# Editing a Minibinder Against a DUF4258 Protein

The target is a DUF4258 domain-containing protein from Pseudomonadota.

Target sequence: MDLTHHAVERMQQRGIARAELDCLLRYGRPEYDHHGGRIFFVDKSSRRRLAAHFGSRLAERVGRLYAVVGHDGAVLTVGHRFHRIKRH

Starting binder sequence: MSLSDGIEESKKLAKRLSGKKGPRHKRAIELLKQIIRAAKKNDKEAVKKIAQELVSVATTPDPALENVQDLAVSLVMFVREQ

A model of the two together, with the target as the first chain:
């Protein structure tokens, strides 16, 4: 799956390894939007399976990721799920 | 994550964007306000639909919208996991 320059830059800046993105795309589930794009993320059951196969550290890291994939199949961006609002 | 967390963050992001004049920034503010209203009604399907539109608005790179995209995606994922 092709990555845009923006997606590569986001991964580099946020410390997201290519292997983690590959895990997300393999084990994640697509959520389709109204415009033909897809948002990949790992649901709770898939996170459990990742932990059982690859350890809890990888499962935690991949479980925080999302990827936006365009209708042409390119990864447009990768990011981290919004965390619970910090109290400070 | 909760809908209450989403409301609080949506308010914060809409306020941070309020000085921006671009049509994408104004659209993002409108969608954030719609998310707040839908979330206060506990209308999860509406929150998801509006958040999906917000993801589309925020997908083109723009430094002002990066946190908006993270929130919008997180809301979609939160509703789906319900």
């Amino acid at each position: 799956m092709d990555l845009t320059h923006h997606a590569v830059e986001r991964m580099q800046q946020r410390g997201i390894a290519r292997a983690e993105l590959d895990c997300l795309l393999r084990y994640g589930r697509p959520e389709y939007d109204h415009h033909g794009g897809r948002i990949f993320f790992v649901d709770k059951s898939s996170r459990r399976r990742l932990a059982a196969h690859f350890g809890s550290r990888l499962a935690e890291r991949v479980g925080r990721l999302y990827a936006v994939v365009g209708h042409d199949g390119a990864v447009l961006t990768v990011g981290h799920r919004f965390h619970r609002i910090k109290r400070h | 994550m909760s809908l209450s967390d989403g409301i609080e963050e949506s308010k914060k992001l809409a306020k941070r964007l309020s000085g921006k004049k671009g049509p994408r920034h104004k659209r993002a503010i409108e969608l954030l306000k719609q998310i707040i209203r839908a979330a206060k009604k506990n209308d999860k399907e509406a929150v998801k639909k509006i958040a999906q539109e917000l993801v589309s608005v925020a997908t083109t790179p723009d430094p002002a919208l990066e946190n908006v995209q993270d929130l919008a995606v997180s809301l979609v994922m939160f509703v789906r996991e319900q």

All structures and binding outcomes here are computational predictions, not experimental measurements.

## Design 1: D5N

The edit D5N removes the charge from Asp5 in binder helix 1, which grazes target Phe82 and Arg84. Predicted association is on par with the starting sequence, which remains the baseline. Asn5 rests against target Arg84, suggesting that a neutral amide serves about as well here as an acid.

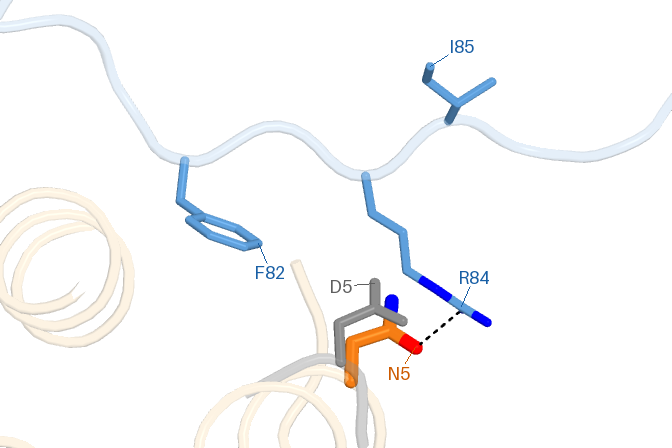
D5N near target Phe82, Arg84 and Ile85, with the old side chain gray, the new one orange and target residues blue. Only one of the repeated predictions is pictured each time, with dashes for its possible hydrogen bonds; the discussion ignores those that don't recur across predictions.

## Design 2: M77I

Met77, in binder helix 4, lies against target Phe41 and Arg81. It would seem that M77I leaves computed affinity much higher, and this design becomes the baseline.

Ile77 keeps both partners. Binder Glu81 gains contact with target Phe41, while binder Gln52 loses its hydrogen bond to target Glu31. These shifts hardly explain so large a gain, but the branched, less flexible isoleucine may fit the aromatic ring at a lower cost in conformational freedom.

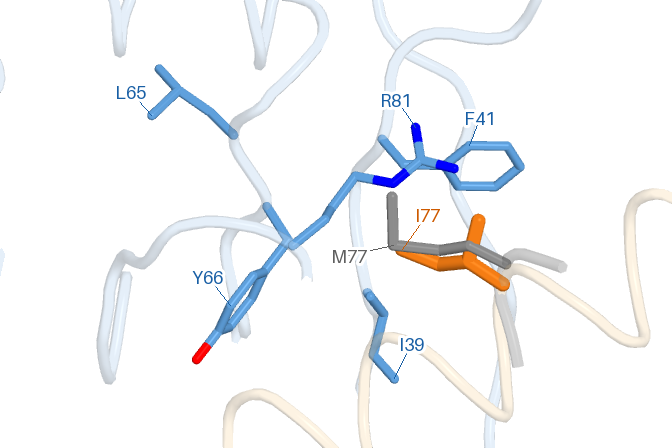
M77I beside target Phe41, Tyr66 and Arg81.

## Design 3: E9H and R80Q

E9H replaces a helix 1 glutamate touching target Phe82. R80Q replaces a helix 4 arginine that, although near the target's positive Arg29, forms a salt bridge with Glu31, hydrogen-bonds to the Pro30 backbone and touches Phe41. On this prediction, the pair would make binding weaker, so the baseline stands.

His9 still meets target Phe82, but Gln80 keeps only a contact with Glu31, and binder Asp5 loses a salt bridge to target Arg84. Losing the arginine's network is a plausible cause, though neither edit is tested alone.

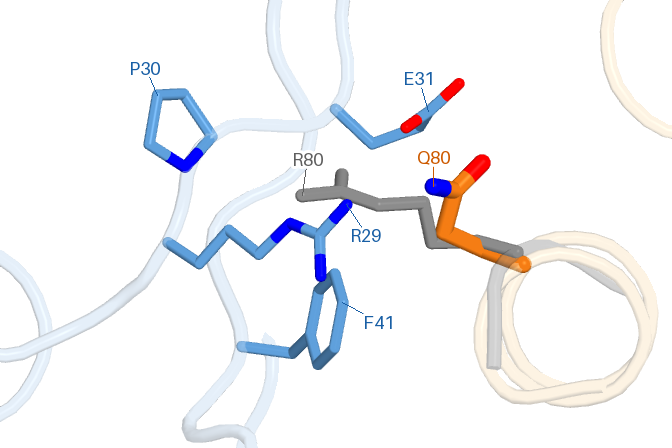
R80Q among target Arg29, Pro30, Glu31 and Phe41.

## Design 4: Q52D and V73L

Gln52, in binder helix 3, hydrogen-bonds to the backbone of target Tyr32, and Val73, in helix 4, sits against target Ile39 and Tyr66. Built from the baseline, the variant with Q52D and V73L is predicted to be much the weaker binder and is dropped.

No reliable bound arrangement emerges, so explanations are tentative. Aspartate might repel target Glu31 and Asp33, or leucine might crowd a space suited to valine.

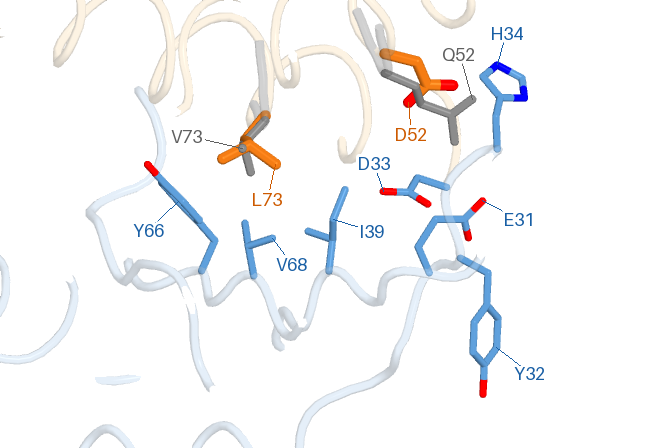
Q52D and V73L with target Glu31, Tyr32, Asp33, Ile39 and Tyr66.

## Design 5: S4E, D5E, Q52M and I77M

In helix 1, S4E changes a serine with no lasting target contact, and D5E lengthens the acid paired with target Arg84. Q52M replaces the partner of the target's Tyr32 backbone, and I77M restores methionine beside its Phe41 and Arg81. The predicted consequence for complex formation is a large loss, and none is kept.

Neither new glutamate engages the target, while Met52 lies against target Glu31, Asp33 and Ile39 without the hydrogen bond. Reversing the favorable edit of design 2 probably contributes, although the other edits may too.

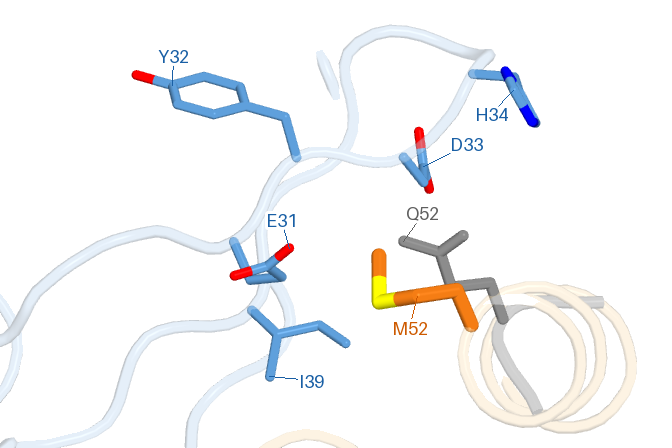
Q52M near target Glu31, Tyr32, Asp33 and Ile39.

## Design 6: R80H and E81S

In helix 4, Arg80 forms a salt bridge with target Glu31, Glu81 forms one with target Arg81, and both touch target Phe41. For the binder carrying R80H and E81S, modelled association is disfavored relative to the baseline, which stands.

His80 hydrogen-bonds to target Glu31 and still touches Phe41, but lacks the bond to the Pro30 backbone. Ser81 has no stable partner. The shorter side chains probably lack the reach and charge to replace the two salt bridges.

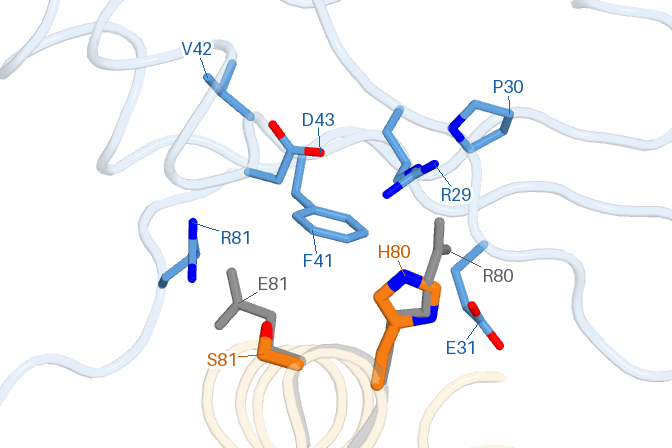
R80H and E81S with target Pro30, Glu31, Phe41 and Arg81.

## Design 7: D5E, D70Q, F78W and E81A

D70Q neutralizes a helix 4 aspartate that pairs with target Arg10 and Arg14 and hydrogen-bonds to Tyr66. D5E and E81A alter the partners of target Arg84 and Arg81, while F78W enlarges a helix 4 residue without a steady target contact. These edits seem to leave predicted affinity where it was, and the baseline is unchanged.

The old salt bridges disappear, but Gln70 hydrogen-bonds to the backbone of target His80 and touches Phe82. Binder Glu66 also pairs with target Arg10, so new interactions may offset the losses.

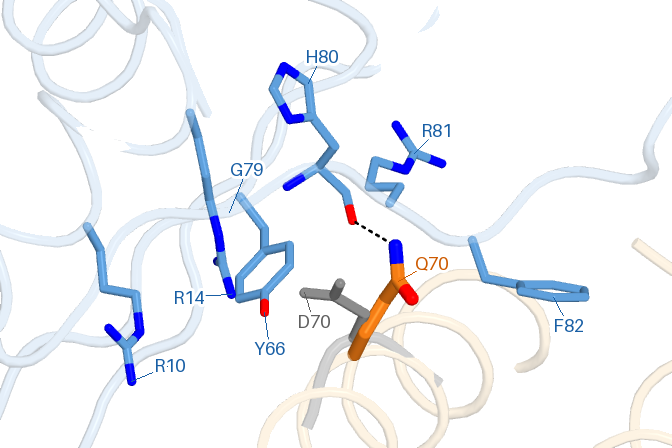
D70Q among target Arg10, Arg14, Tyr66, His80 and Phe82.

## Design 8: Q52H, T59A, E66D and Q69I

Q52H changes the partner of the target's Tyr32 backbone, and T59A trims a loop residue touching target Leu76. In helix 4, E66D shortens an acid that skims target Arg10, Gln13 and Arg14, and Q69I replaces a glutamine hydrogen-bonded to Arg10. On this prediction, the edits would make binding stronger, and all four enter the baseline.

His52 hydrogen-bonds to target Glu31 and touches Asp33, Ala59 only brushes target Leu76, and Ile69 meets target Thr77. Asp66 forms salt bridges with both arginines and a backbone hydrogen bond to target Arg10. Better polar pairing may underlie the gain, but no edit is isolated.

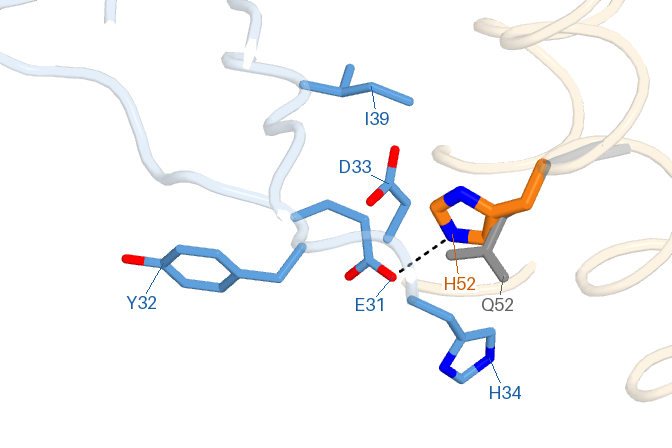
Q52H beside target Glu31, Tyr32 and Asp33.

## Design 9: H52L and L71F

H52L replaces the histidine contacting target Glu31 and Asp33, and L71F enlarges a helix 4 leucine with no persistent target contact. The variant is predicted to be neither stronger nor weaker than the baseline and is set aside.

Leu52 touches target Asp33, Phe71 grazes target Phe82, and binder Thr60 gains a backbone hydrogen bond to target His6. The histidine's hydrogen bond appears dispensable in this combination.

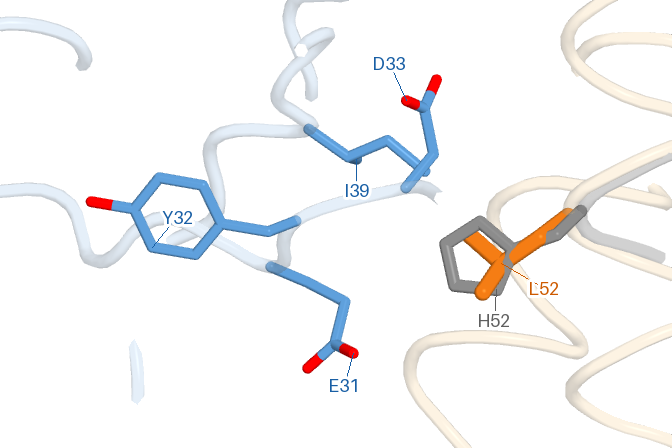
H52L near target Glu31, Asp33 and Ile39.

## Design 10: D66E and V73T

Binder Asp66 pairs with target Arg10 and Arg14, and Val73 contacts target Ile39 and Tyr66. With D66E and V73T, computed association is level with the baseline, which is retained.

Glu66 holds target Arg10 but loses Arg14, while Thr73 keeps both of valine's neighbors. Threonine has nearly the shape of valine, which may explain why its polarity is tolerated.

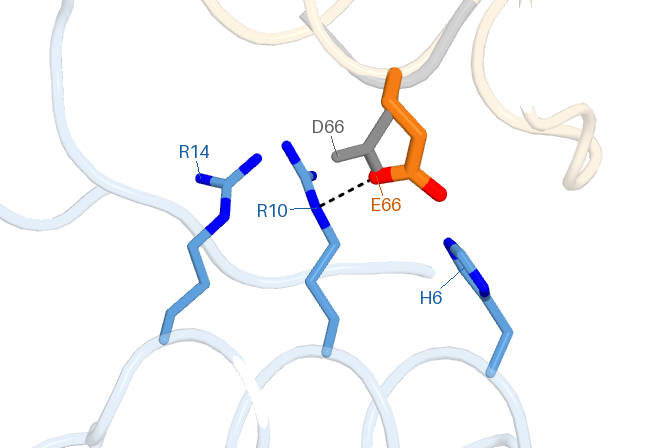
D66E with target His6, Arg10 and Arg14.

## Design 11: V76A and I77M

V76A shrinks a helix 4 valine touching target Glu31 and Ile39, and I77M replaces the isoleucine against target Phe41 and Arg81. The modelled effect on complex formation is a large loss, so both are discarded.

Ala76 falls out of contact, whereas Met77 keeps the same partners. Design 2 suggests that methionine accounts for some of the loss, and a gap left by alanine may add to it.

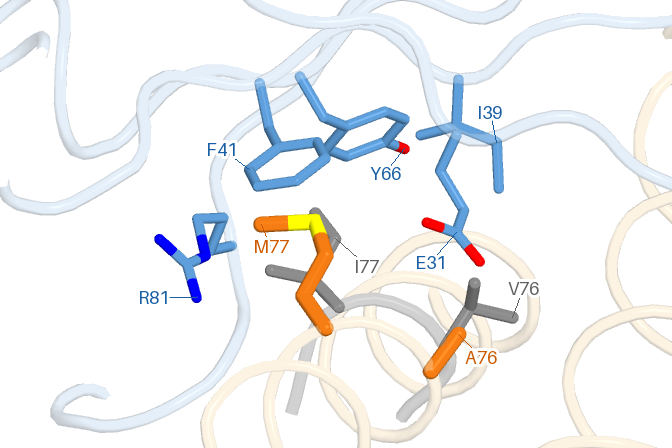
V76A and I77M near target Glu31, Ile39, Phe41 and Arg81.

## Design 12: H52Q and I69Q

H52Q and I69Q restore two starting glutamines, replacing the histidine at target Glu31 and Asp33 and the isoleucine at target Thr77. The pair appears to leave predicted affinity lower, and the baseline stays.

Gln52 makes only glancing contacts, and Gln69 shifts to target Tyr66. Although unedited, binder Asp66 loses its backbone bond to target Arg10 and its salt bridge to Arg14. Part of the cost may therefore be indirect.

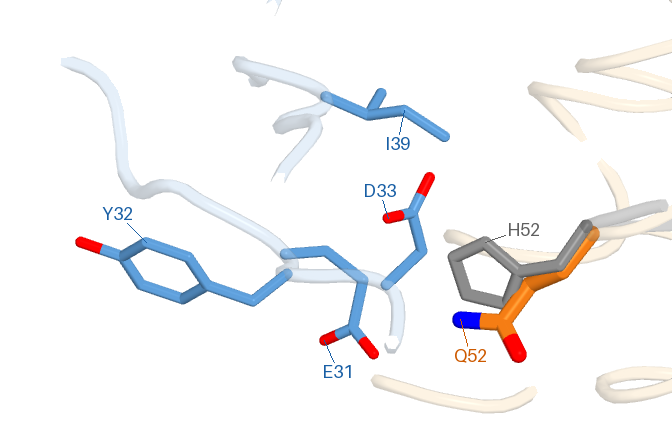
H52Q beside target Glu31, Tyr32 and Asp33.

## Design 13: T60V and L71F

Neither Thr60, in the binder loop before helix 4, nor Leu71 steadily contacts the target. T60V and L71F together are predicted to make binding stronger, and both join the baseline.

Val60 makes a backbone hydrogen bond to target His6, while Phe71 finds no lasting partner. Design 9 has that bond without a gain, so the contacts do not fully explain this result. The edits might instead stabilize the binder's own conformation.

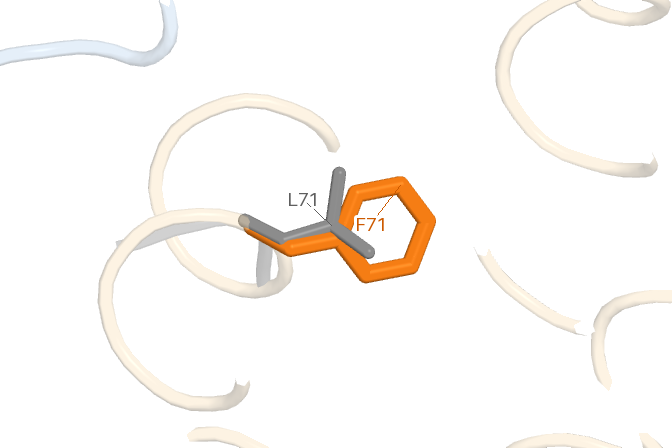
L71F, with no target residue close enough to be drawn.

## Design 14: A59Y

Ala59, in the same loop, lightly touches target Val68 and Thr77. The A59Y variant is expected to bind about as well as the baseline and is not adopted. Tyr59 contacts target Leu76 and makes a backbone hydrogen bond to target His6, but binder Val55 loses target Ile39. These changes may cancel.

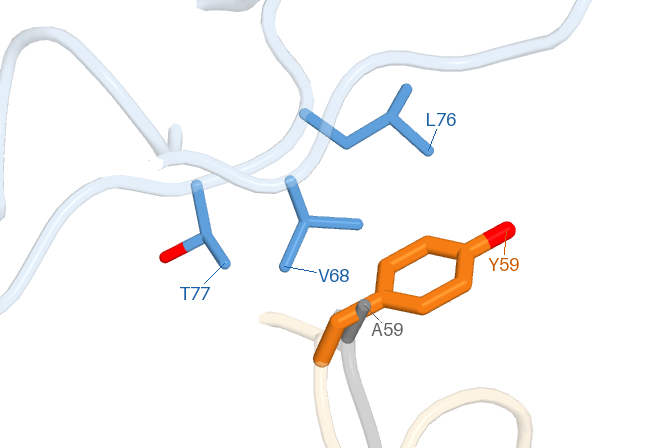
A59Y near target Val68, Leu76 and Thr77.

## Design 15: K48I

Lys48, in binder helix 3, forms a salt bridge with target Glu31. For the binder carrying K48I, predicted association is on par with the baseline, so lysine stays. Ile48 scarcely reaches that glutamate. Binder Arg80 also pairs with it and now lies against it, perhaps making the lysine redundant.

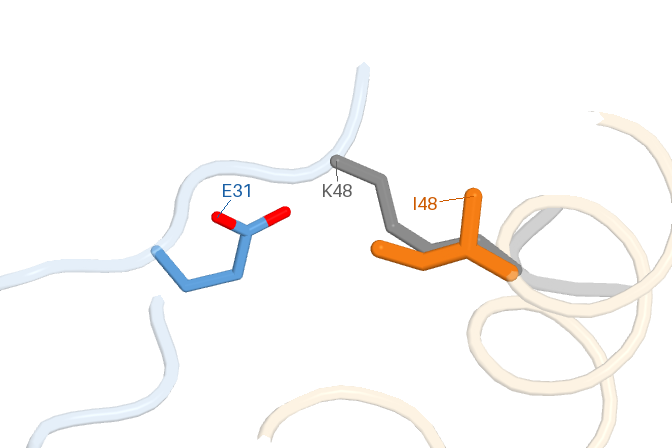
K48I beside target Glu31.

## Design 16: D66E and E81D

D66E lengthens the acid at target Arg10 and Arg14, and E81D shortens the one at target Phe41 and Arg81. The computed consequence is a loss in binding, and neither edit is kept.

Glu66 retains both salt bridges, but Asp81 loses steady contact with the target. Since D66E is tolerated in design 10, insufficient reach at binder position 81 is the likelier cause, though it is not tested alone.

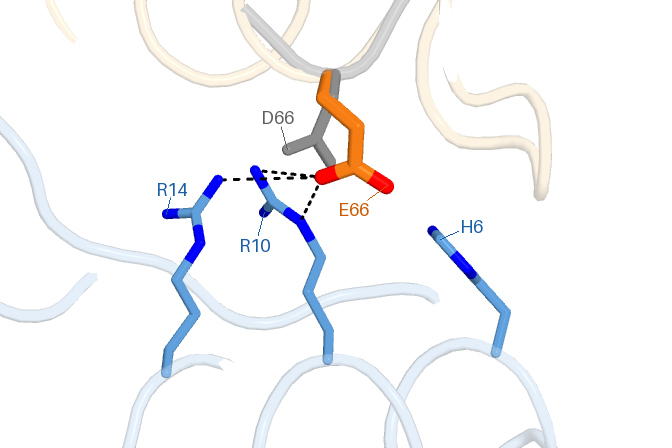
D66E among target His6, Arg10 and Arg14.

## The Final Design and What the Target Favors

The best design is design 13, which carries Q52H, T59A, T60V, E66D, Q69I, L71F and M77I. Its interface is confidently modelled, and its predicted binding is far better than that of the starting sequence.

Final binder sequence: MSLSDGIEESKKLAKRLSGKKGPRHKRAIELLKQIIRAAKKNDKEAVKKIAHELVSVAAVPDPALDNVIDFAVSLVIFVREQ

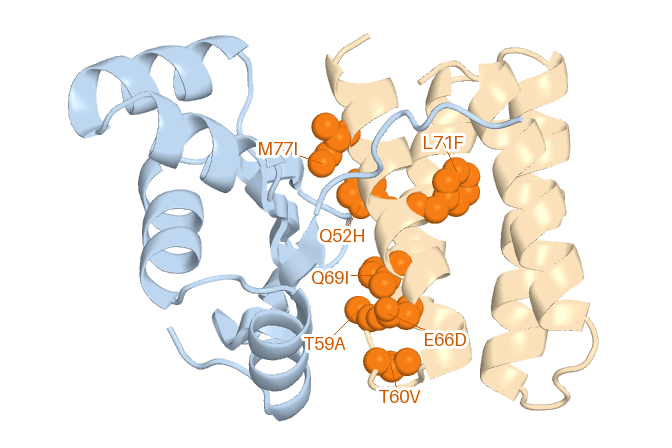
The final complex, with the target pale blue, the binder pale orange and side chains that differ from the start shown as orange spheres.

The predictions favor an interface carried by binder helix 4, with compact, branched side chains against the target's strand residues Ile39, Phe41 and Tyr66. Isoleucine at binder position 77 has the clearest support, accompanied by valine at 76 and valine or threonine at 73.

Around this center, they favor complementary charges: acids at binder positions 66 and 70 for target Arg10 and Arg14, arginine at 80 for target Glu31, and glutamate at 81 for target Arg81. Design 7 suggests that some of these pairs can be traded for other contacts. Binder His52 with Ile69, and Val60 with Phe71, are supported as pairs, while positions 5, 48 and 59 tolerate the single edits tried.

The predictions disfavor methionine at binder position 77. On the less certain evidence of combined edits, they also argue against shortening Arg80, placing alanine at 76 or aspartate at 81, and pairing Asp52 with Leu73.